Designing a minibinder for YkfF

A tryptophan on a β-strand marks the site addressed here on the bacterial UPF0401 protein YkfF. Near it lie a phenylalanine, a histidine and several charged and polar side chains, many of them in loops. All structures and binding outcomes below are computational estimates, and none has been measured.

Target sequence: MTQSVLLPPGPFTRRQAQAVTTTYSNITLEDDQGSHFRLVVRDTEGRMVWRAWNFEPDAGEGLNRYIRTSGIRTDTATR

Starting binder, 91 residues: MRVKKLLLRIYRVSEEAKLKLVGEVTLENVDVDNEREVSDRVISAVLKVMGKELILLGYFPDVDAGKLALVGRNVKGERRFVYVRWVEVNQ

Predicted complex (target, then binder):
């Protein structure tokens, strides 16, 4: 039912980013400059392992690789 | 120390996330293991290309990934966001 939440392969919107950060506890929205921001993937020790700006031509493709392999879903007890 | 030649592509980023190439620069004799040196060299190249179109306010290095972003304003106070990507050029 609730499968991976992924980004489009290129640039992505804030709404799409928020869907990802809501789903995965190890993915955060950072360095927010208004129209531009980036998503950061961290490992279980909190170290940054990947990040990309929302405007990069390959942003979603790169992030999706880490979402699939390293994404840590948030507590699925939706209340 | 690894000394390399870097080919920089410098883009202006619109509010709609569109990239416009504004310059290409080759940096020679770069110590790619020195993140501060790489950042300083890349920023200097961008400022030379952009001139008064970019009054630098800050930057976001991601040197291991071959990227760096800069934020600033032009002389009219309009926001400017600049994105740089580079590759190492083999000799």

The binder presents a β-sheet to that tryptophan, the target's Trp53, and its neighbours. Every substitution is made in the binder. Each mutant is built from the best design so far and compared with it, and substitutions are carried forward only where stated.

1. What is the predicted net effect on binding of leucine in place of Phe81? Result: A net loss. From strand 5, the phenylalanine lies against the target's Gln33, His36, Trp53 and Phe55, whereas leucine reaches only His36 and Phe55. A smaller, non-aromatic side chain probably covers this patch less well, and a new salt bridge from binder Asp62 to target Arg38 does not compensate.

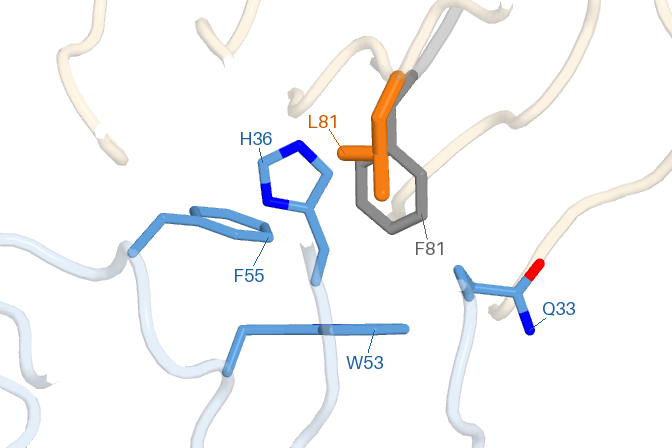
Leucine in place of Phe81 near target Gln33, His36, Trp53 and Phe55, with the old side chain gray, the new one orange and target residues blue. Each close-up shows one of several predicted models, with close polar atoms joined by dashes; the text goes by what most predictions agree on, which may be fewer bonds.

2. Is glutamine in place of Pro61 expected to weaken or strengthen association with the target? Result: Weaken it. The backbone of this strand 3 proline hydrogen-bonds to target Arg51, while glutamine makes no lasting contact. Proline's rigid ring may hold the backbone in a useful shape. Binder Asp62 and Asp64 gain salt bridges to target Arg38 and Arg51, respectively, without offsetting the loss.

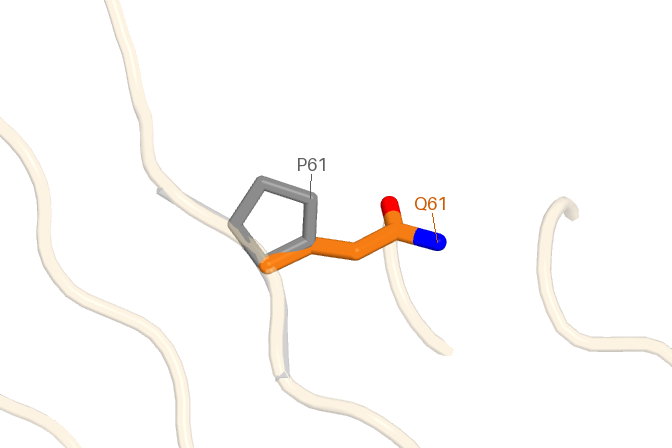
Glutamine in place of Pro61, with no target residue close enough to be drawn.

3. In the model, does histidine in place of Tyr83 favour binding or disfavour it? Result: Disfavours it. Either ring on strand 5 meets the target's Phe55 and Glu56, but histidine is smaller and more polar, so it may fit less snugly. Elsewhere, binder Glu15 leaves target Ser35 and Pro61 loses its hydrogen bond, although binder Asp64 and Arg85 gain salt bridges.

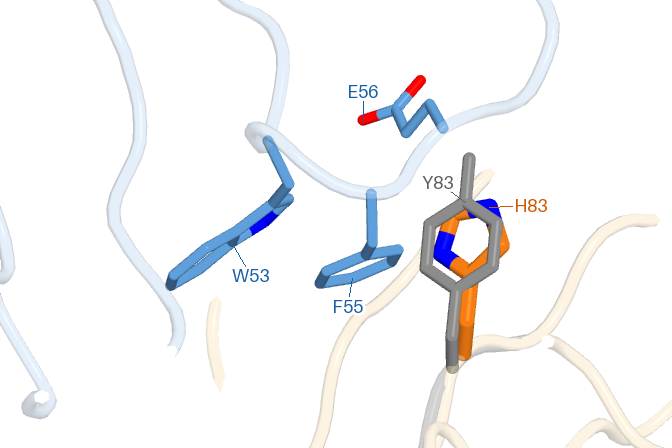
Histidine in place of Tyr83, beside target Trp53, Phe55 and Glu56.

4. Compare the best design so far with a mutant carrying methionine in place of Leu19 and lysine in place of Phe60: which is predicted to bind more tightly? Result: The best design so far, by a wide margin. Methionine on strand 2 keeps leucine's contacts with target Phe55 and Pro57. On strand 3, Phe60 rests against target Asp31, Gln33 and Trp53; lysine forms a salt bridge with Asp31 but loses Gln33, and Pro61's hydrogen bond also goes. Losing the ring is the likelier cause, though the two substitutions are not separated.

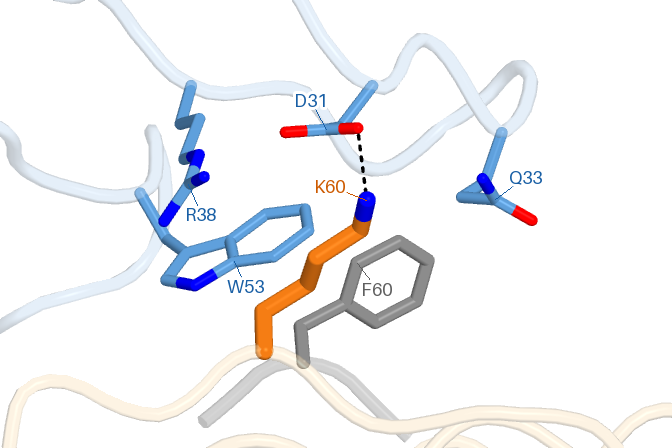
Lysine in place of Phe60, among target Asp31, Gln33, Arg38 and Trp53.

5. What net effect on binding is computed for isoleucine in place of Ala17? Result: A net loss. Both side chains touch target Phe55 from strand 2, so the extra bulk finds no new partner. Meanwhile, binder Glu15 parts from target Ser35 and Pro61 no longer bonds to target Arg51. The branched side chain may crowd a tight spot and shift the binder.

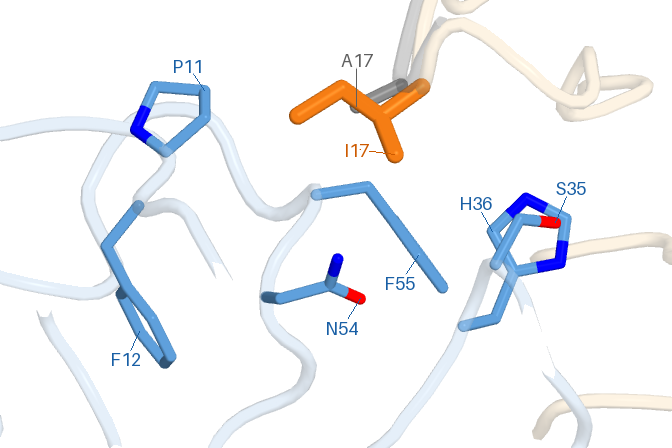
Isoleucine in place of Ala17, with nearby target residues including Ser35, His36 and Phe55.

6. Do alanine in place of Arg12 and glycine in place of Ala17 weaken or strengthen the modelled association? Result: They strengthen it, and both are carried forward. Position 12, on strand 1, has no stable target contact before or after. Glycine only grazes the target's His36 and Phe55, where alanine sat against Phe55, and binder Glu15 stops packing against target Ser35. These contacts do not explain the gain. Extra room at position 17 would fit the isoleucine result, but neither substitution can be credited alone.

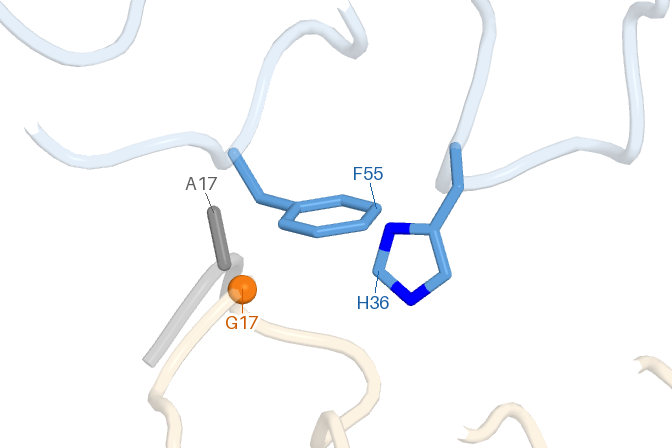
Glycine in place of Ala17, near target His36 and Phe55.

7. Is asparagine in place of Arg85 predicted to favour binding or disfavour it? Result: Disfavours it. Arginine reaches from strand 5 to form a salt bridge with target Asp58, which the short, neutral asparagine cannot do. Binder Lys67 also loses its packing against target Glu56. Charge pairing along this acidic loop seems useful, and new bridges from binder Asp62 and Asp64 do not replace it.

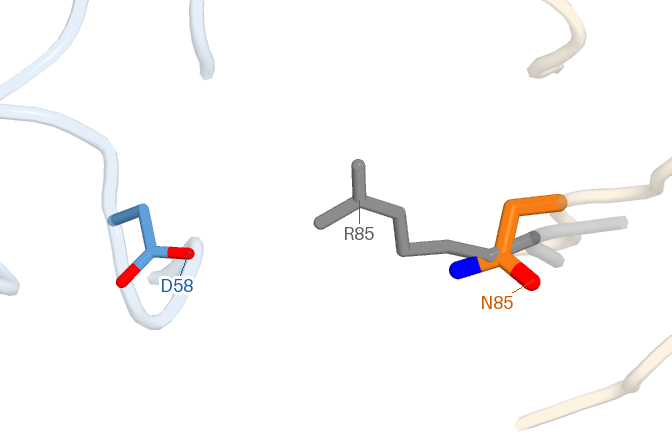
Asparagine in place of Arg85, shown with target Asp58.

8. Which should bind more tightly according to the model, the mutant with asparagine in place of Phe81 or the best design so far? Result: The best design so far, by a long way. Phenylalanine spans the target's Gln33, His36, Trp53 and Phe55, but with asparagine the binder cannot be placed reliably, so no new contacts can be described. A small polar amide is presumably a poor partner for this largely aromatic surface.

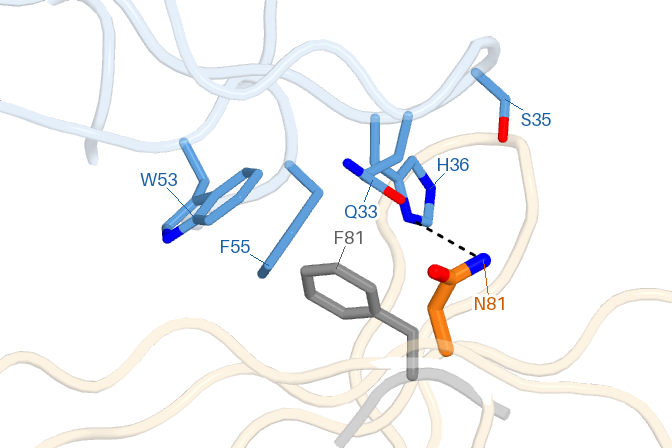
Asparagine in place of Phe81, shown with target Gln33, Ser35, His36, Trp53 and Phe55.

9. What is the expected net effect on binding of serine in place of Asp62 together with tyrosine in place of Phe81? Result: A large net loss. On strand 3, serine trades aspartate's salt bridge and packing with target Arg51 for hydrogen bonds to Arg38 and Arg51. Tyrosine bonds to the backbone of target Gln33 and still touches His36, but loses Trp53 and Phe55. Its hydroxyl may draw the ring away from those aromatics, though the lost charge could matter too.

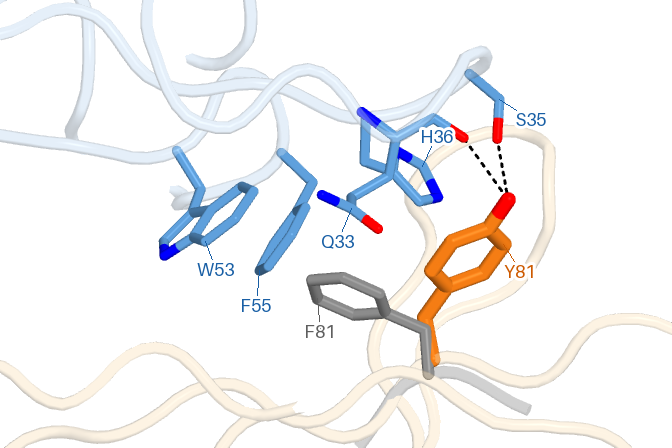
Tyrosine in place of Phe81, near target Gln33, Ser35, His36, Trp53 and Phe55.

10. Does asparagine in place of Phe60 weaken or strengthen the predicted association? Result: Weakens it greatly. Asparagine touches the target's Arg38 and Trp53 but gives up phenylalanine's contacts with Asp31 and Gln33. As the only substitution here, it shows that position 60 matters in its own right, probably because a broad nonpolar ring covers this surface better than a short amide.

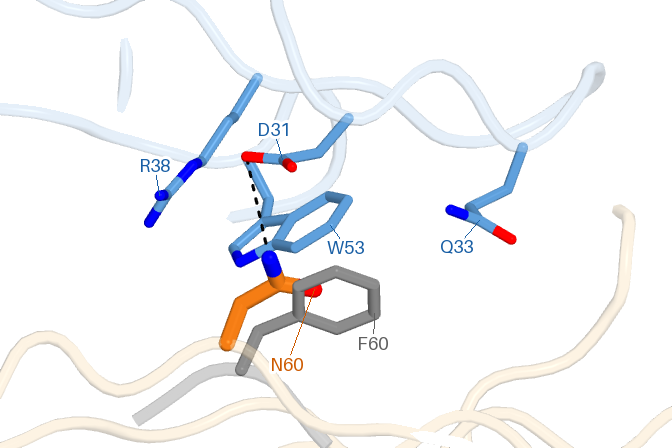
Asparagine in place of Phe60, among target Asp31, Gln33, Arg38 and Trp53.

11. Do leucine in place of Pro61 and glutamine in place of Lys67 favour or disfavour binding in the calculation? Result: They disfavour it. Leucine, like glutamine earlier at position 61, loses the backbone hydrogen bond to target Arg51. On strand 4, Gln67 hydrogen-bonds to target Trp53 but gives up lysine's salt bridge and packing with Glu56. Binder Val71 gains contact with target Gln33. Either loss could account for the outcome.

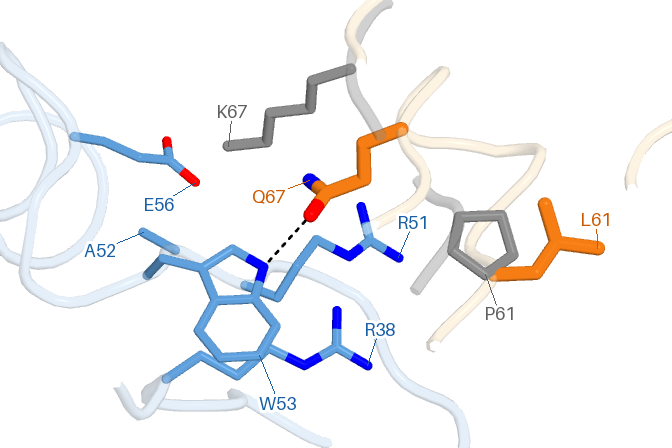
Glutamine in place of Lys67 and leucine in place of Pro61, with target residues including Arg51, Trp53 and Glu56.

12. Compare a mutant bearing valine in place of Phe81 and asparagine in place of Arg85 with the best design so far: which has the tighter computed binding? Result: The best design so far, by a large margin. Valine keeps the target's His36 and Phe55 but misses Gln33 and Trp53, and asparagine again loses the bridge to Asp58. New contacts from binder Asp62, Asp64 and Val71 do not rescue it. Asn85 alone costs less, which suggests that shrinking position 81 adds to the damage.

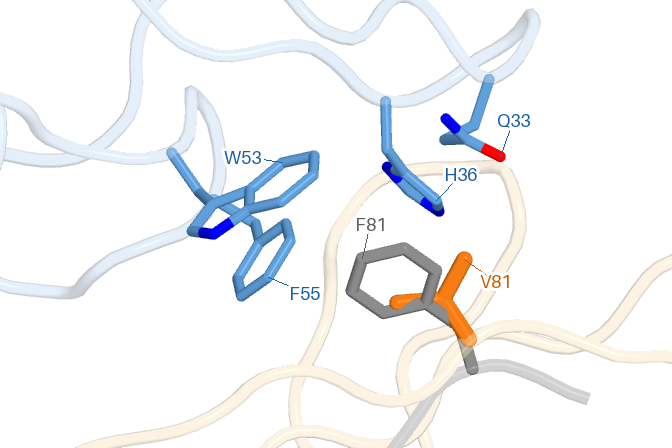
Valine in place of Phe81, near target Gln33, His36, Trp53 and Phe55.

13. What net effect on binding is predicted for lysine in place of Glu15 plus leucine in place of Val71? Result: No appreciable effect, so neither is kept. Glu15, in a loop, hydrogen-bonds to target Ser35 in the current design, while lysine merely brushes Ser35 and His36. On strand 4, valine and leucine both just skim target Gln33, which binder Phe81 stops touching. Both positions seem tolerant, unless opposing effects cancel.

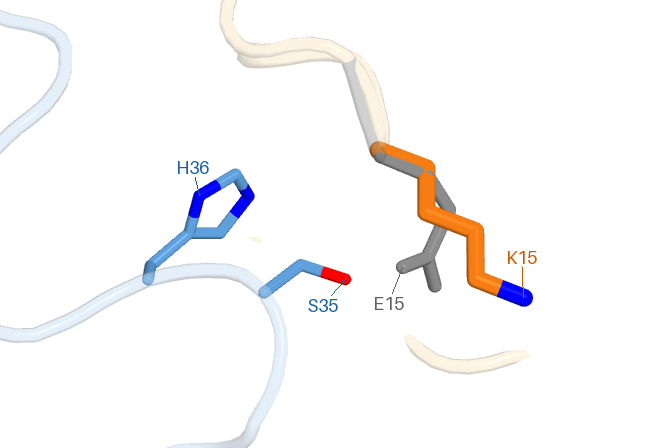
Lysine in place of Glu15, beside target Ser35 and His36.

14. Should phenylalanine in place of Ala69 weaken or strengthen the modelled association? Result: Strengthen it, and this mutant becomes the best design so far. From strand 4, alanine touches only target Trp53, whereas phenylalanine meets His36, Trp53 and Phe55. Binder Phe81 withdraws from Gln33, Trp53 and Phe55, and binder Val71 settles against Gln33. The new ring appears to take over the aromatic patch from a better position.

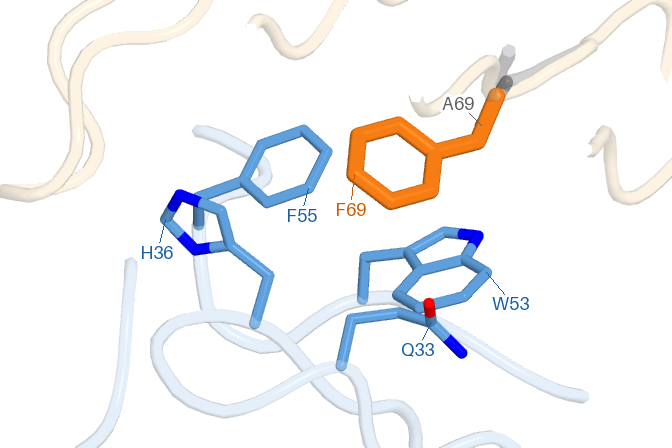
Phenylalanine in place of Ala69, among target Gln33, His36, Trp53 and Phe55.

15. Are tryptophan in place of Glu15 and asparagine in place of Phe60 expected to favour binding or disfavour it? Result: They strongly disfavour it. Tryptophan leans on target Ser35 instead of hydrogen-bonding to it. Asparagine still touches target Trp53, but a hydrogen bond to Asp31 replaces the ring's packing against Asp31 and Gln33. Given its effect alone in mutant 10, Asn60 probably explains much of the loss.

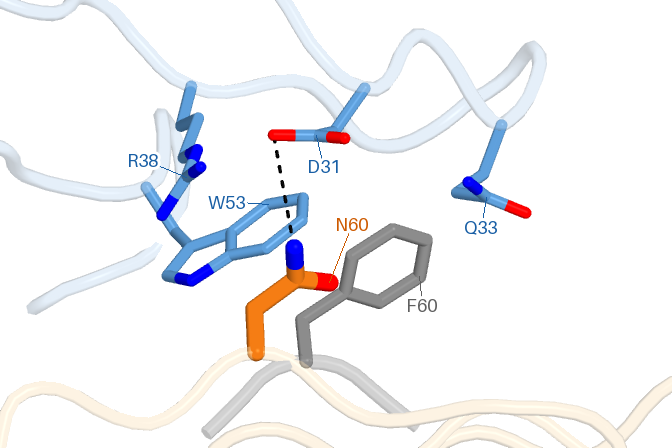
Asparagine in place of Phe60, shown with target Asp31, Gln33, Arg38 and Trp53.

16. Which is predicted to hold the target more tightly, the best design so far or a mutant with glutamine in place of Glu15 and tyrosine in place of Arg79? Result: The best design so far. Arg79, on strand 5, hydrogen-bonds to target Ser35 and the backbone of Gln33; tyrosine makes no persistent contact. Glutamine loses glutamate's bond to Ser35 and only grazes that loop. Since mutant 13 sheds the same Glu15 bond without evident cost, arginine's removal is the likelier cause.

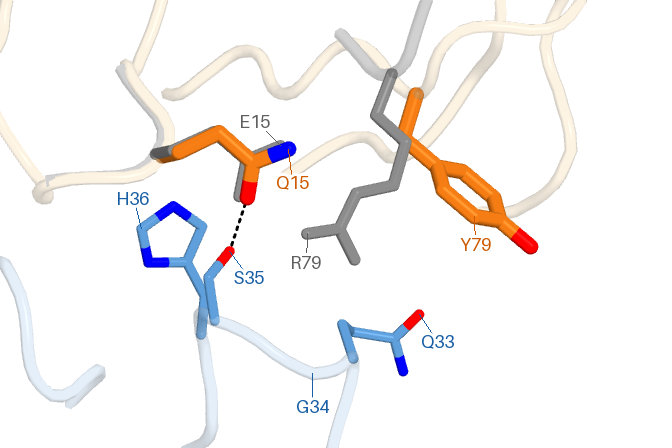
Glutamine in place of Glu15 and tyrosine in place of Arg79, by target Gln33, Gly34, Ser35 and His36.

17. What is the computed net effect on binding of aspartate in place of Leu57? Result: Essentially none, and leucine stays. Neither side chain at this strand 3 position makes sustained contact with the target, which probably explains why so sharp a change in chemistry passes unnoticed. This does not show whether the binder's own stability would suffer.

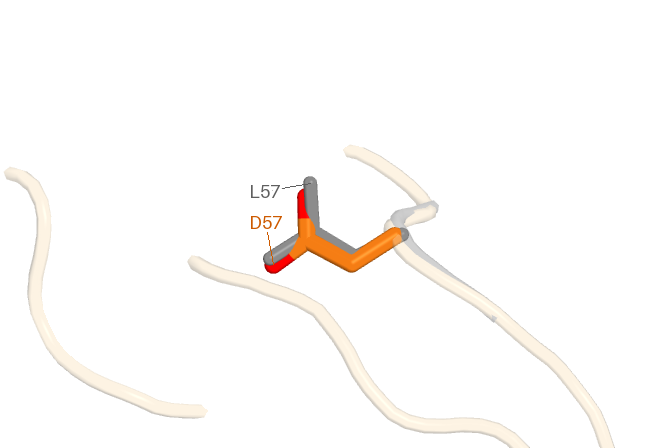
Aspartate in place of Leu57, with no target residue near enough to be drawn.

18. Do valine in place of Ala65 and isoleucine in place of Phe69 weaken or strengthen the predicted association? Result: They weaken it greatly. Valine, in a loop, brushes target Trp50 and Arg51, where alanine has no regular contact. Isoleucine retains target Trp53 but loses His36 and Phe55, and binder Phe81 replaces Val71 against target Gln33. A branched side chain probably cannot span the patch as the ring does, although valine may share the blame.

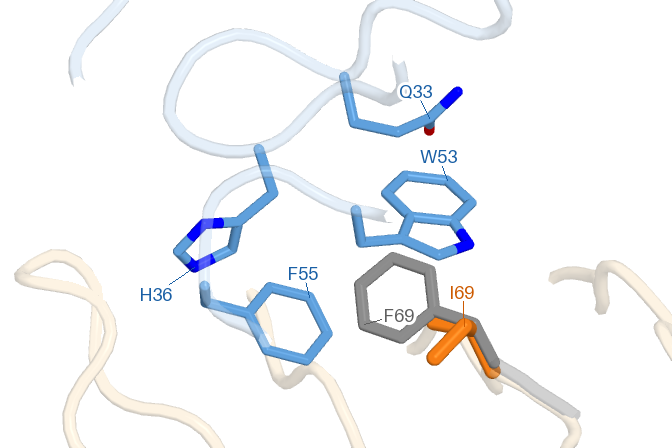
Isoleucine in place of Phe69, near target Gln33, His36, Trp53 and Phe55.

19. In the model, do methionine in place of Phe69 and lysine in place of Arg80 favour binding or disfavour it? Result: They disfavour it. Methionine reaches the same target residues as phenylalanine, His36, Trp53 and Phe55, and binder Phe81 regains Gln33. Position 80, on strand 5, has no stable target contact with either residue. A flat, rigid ring may suit the aromatics better than a flexible chain, but the lysine's part is not isolated.

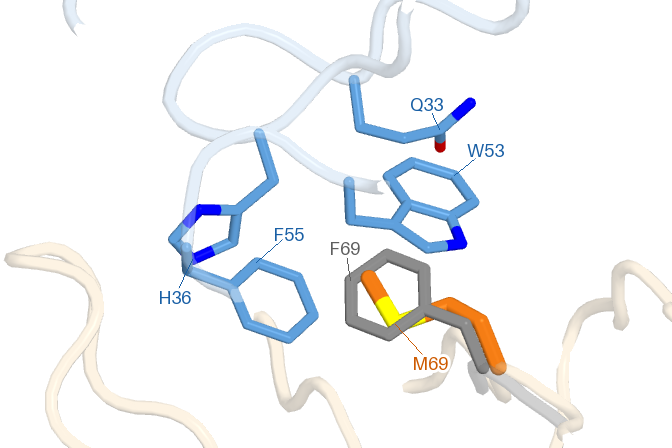
Methionine in place of Phe69, among target Gln33, His36, Trp53 and Phe55.

The best design overall is mutant 14, with alanine in place of Arg12, glycine in place of Ala17 and phenylalanine in place of Ala69. It is predicted to bind far better than the starting design, and its interface is modelled with confidence.

Final sequence: MRVKKLLLRIYAVSEEGKLKLVGEVTLENVDVDNEREVSDRVISAVLKVMGKELILLGYFPDVDAGKLFLVGRNVKGERRFVYVRWVEVNQ

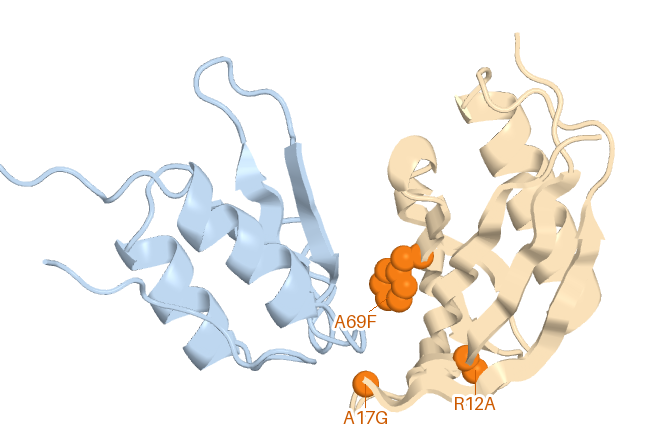
The whole final complex, with the target pale blue, the binder pale orange and side chains that differ from the start as orange spheres.

For this target, the predictions favour aromatic cover of its His36, Trp53 and Phe55. Phenylalanine at binder position 69 touches all three, while Phe60 covers the target's Asp31, Gln33 and Trp53. Phe81 outperforms every replacement tried, although those comparisons precede Phe69, and it ends up resting on His36 alone. Binder Val13, Leu19 and Tyr83 surround target Phe55, and position 17 appears best kept small.

Around that core, the models favour matched polar partners: binder Asp62 and Asp64 for target Arg51, Lys67 and Tyr83 for Glu56, Arg79 for Gln33 and Ser35, and a backbone hydrogen bond between binder Ser14 and target His36. Pro61 and Arg85 also seem worth keeping, though their early contacts are not evident in the final model. Positions 15, 57 and 71 tolerate some change.

The predictions argue against small or polar replacements for the phenylalanines, aliphatic stand-ins at positions 69 and 81, and bulk at position 17. They also give little support to trading aromatic packing for a hydrogen bond or salt bridge, since mutants that make that exchange fare much worse.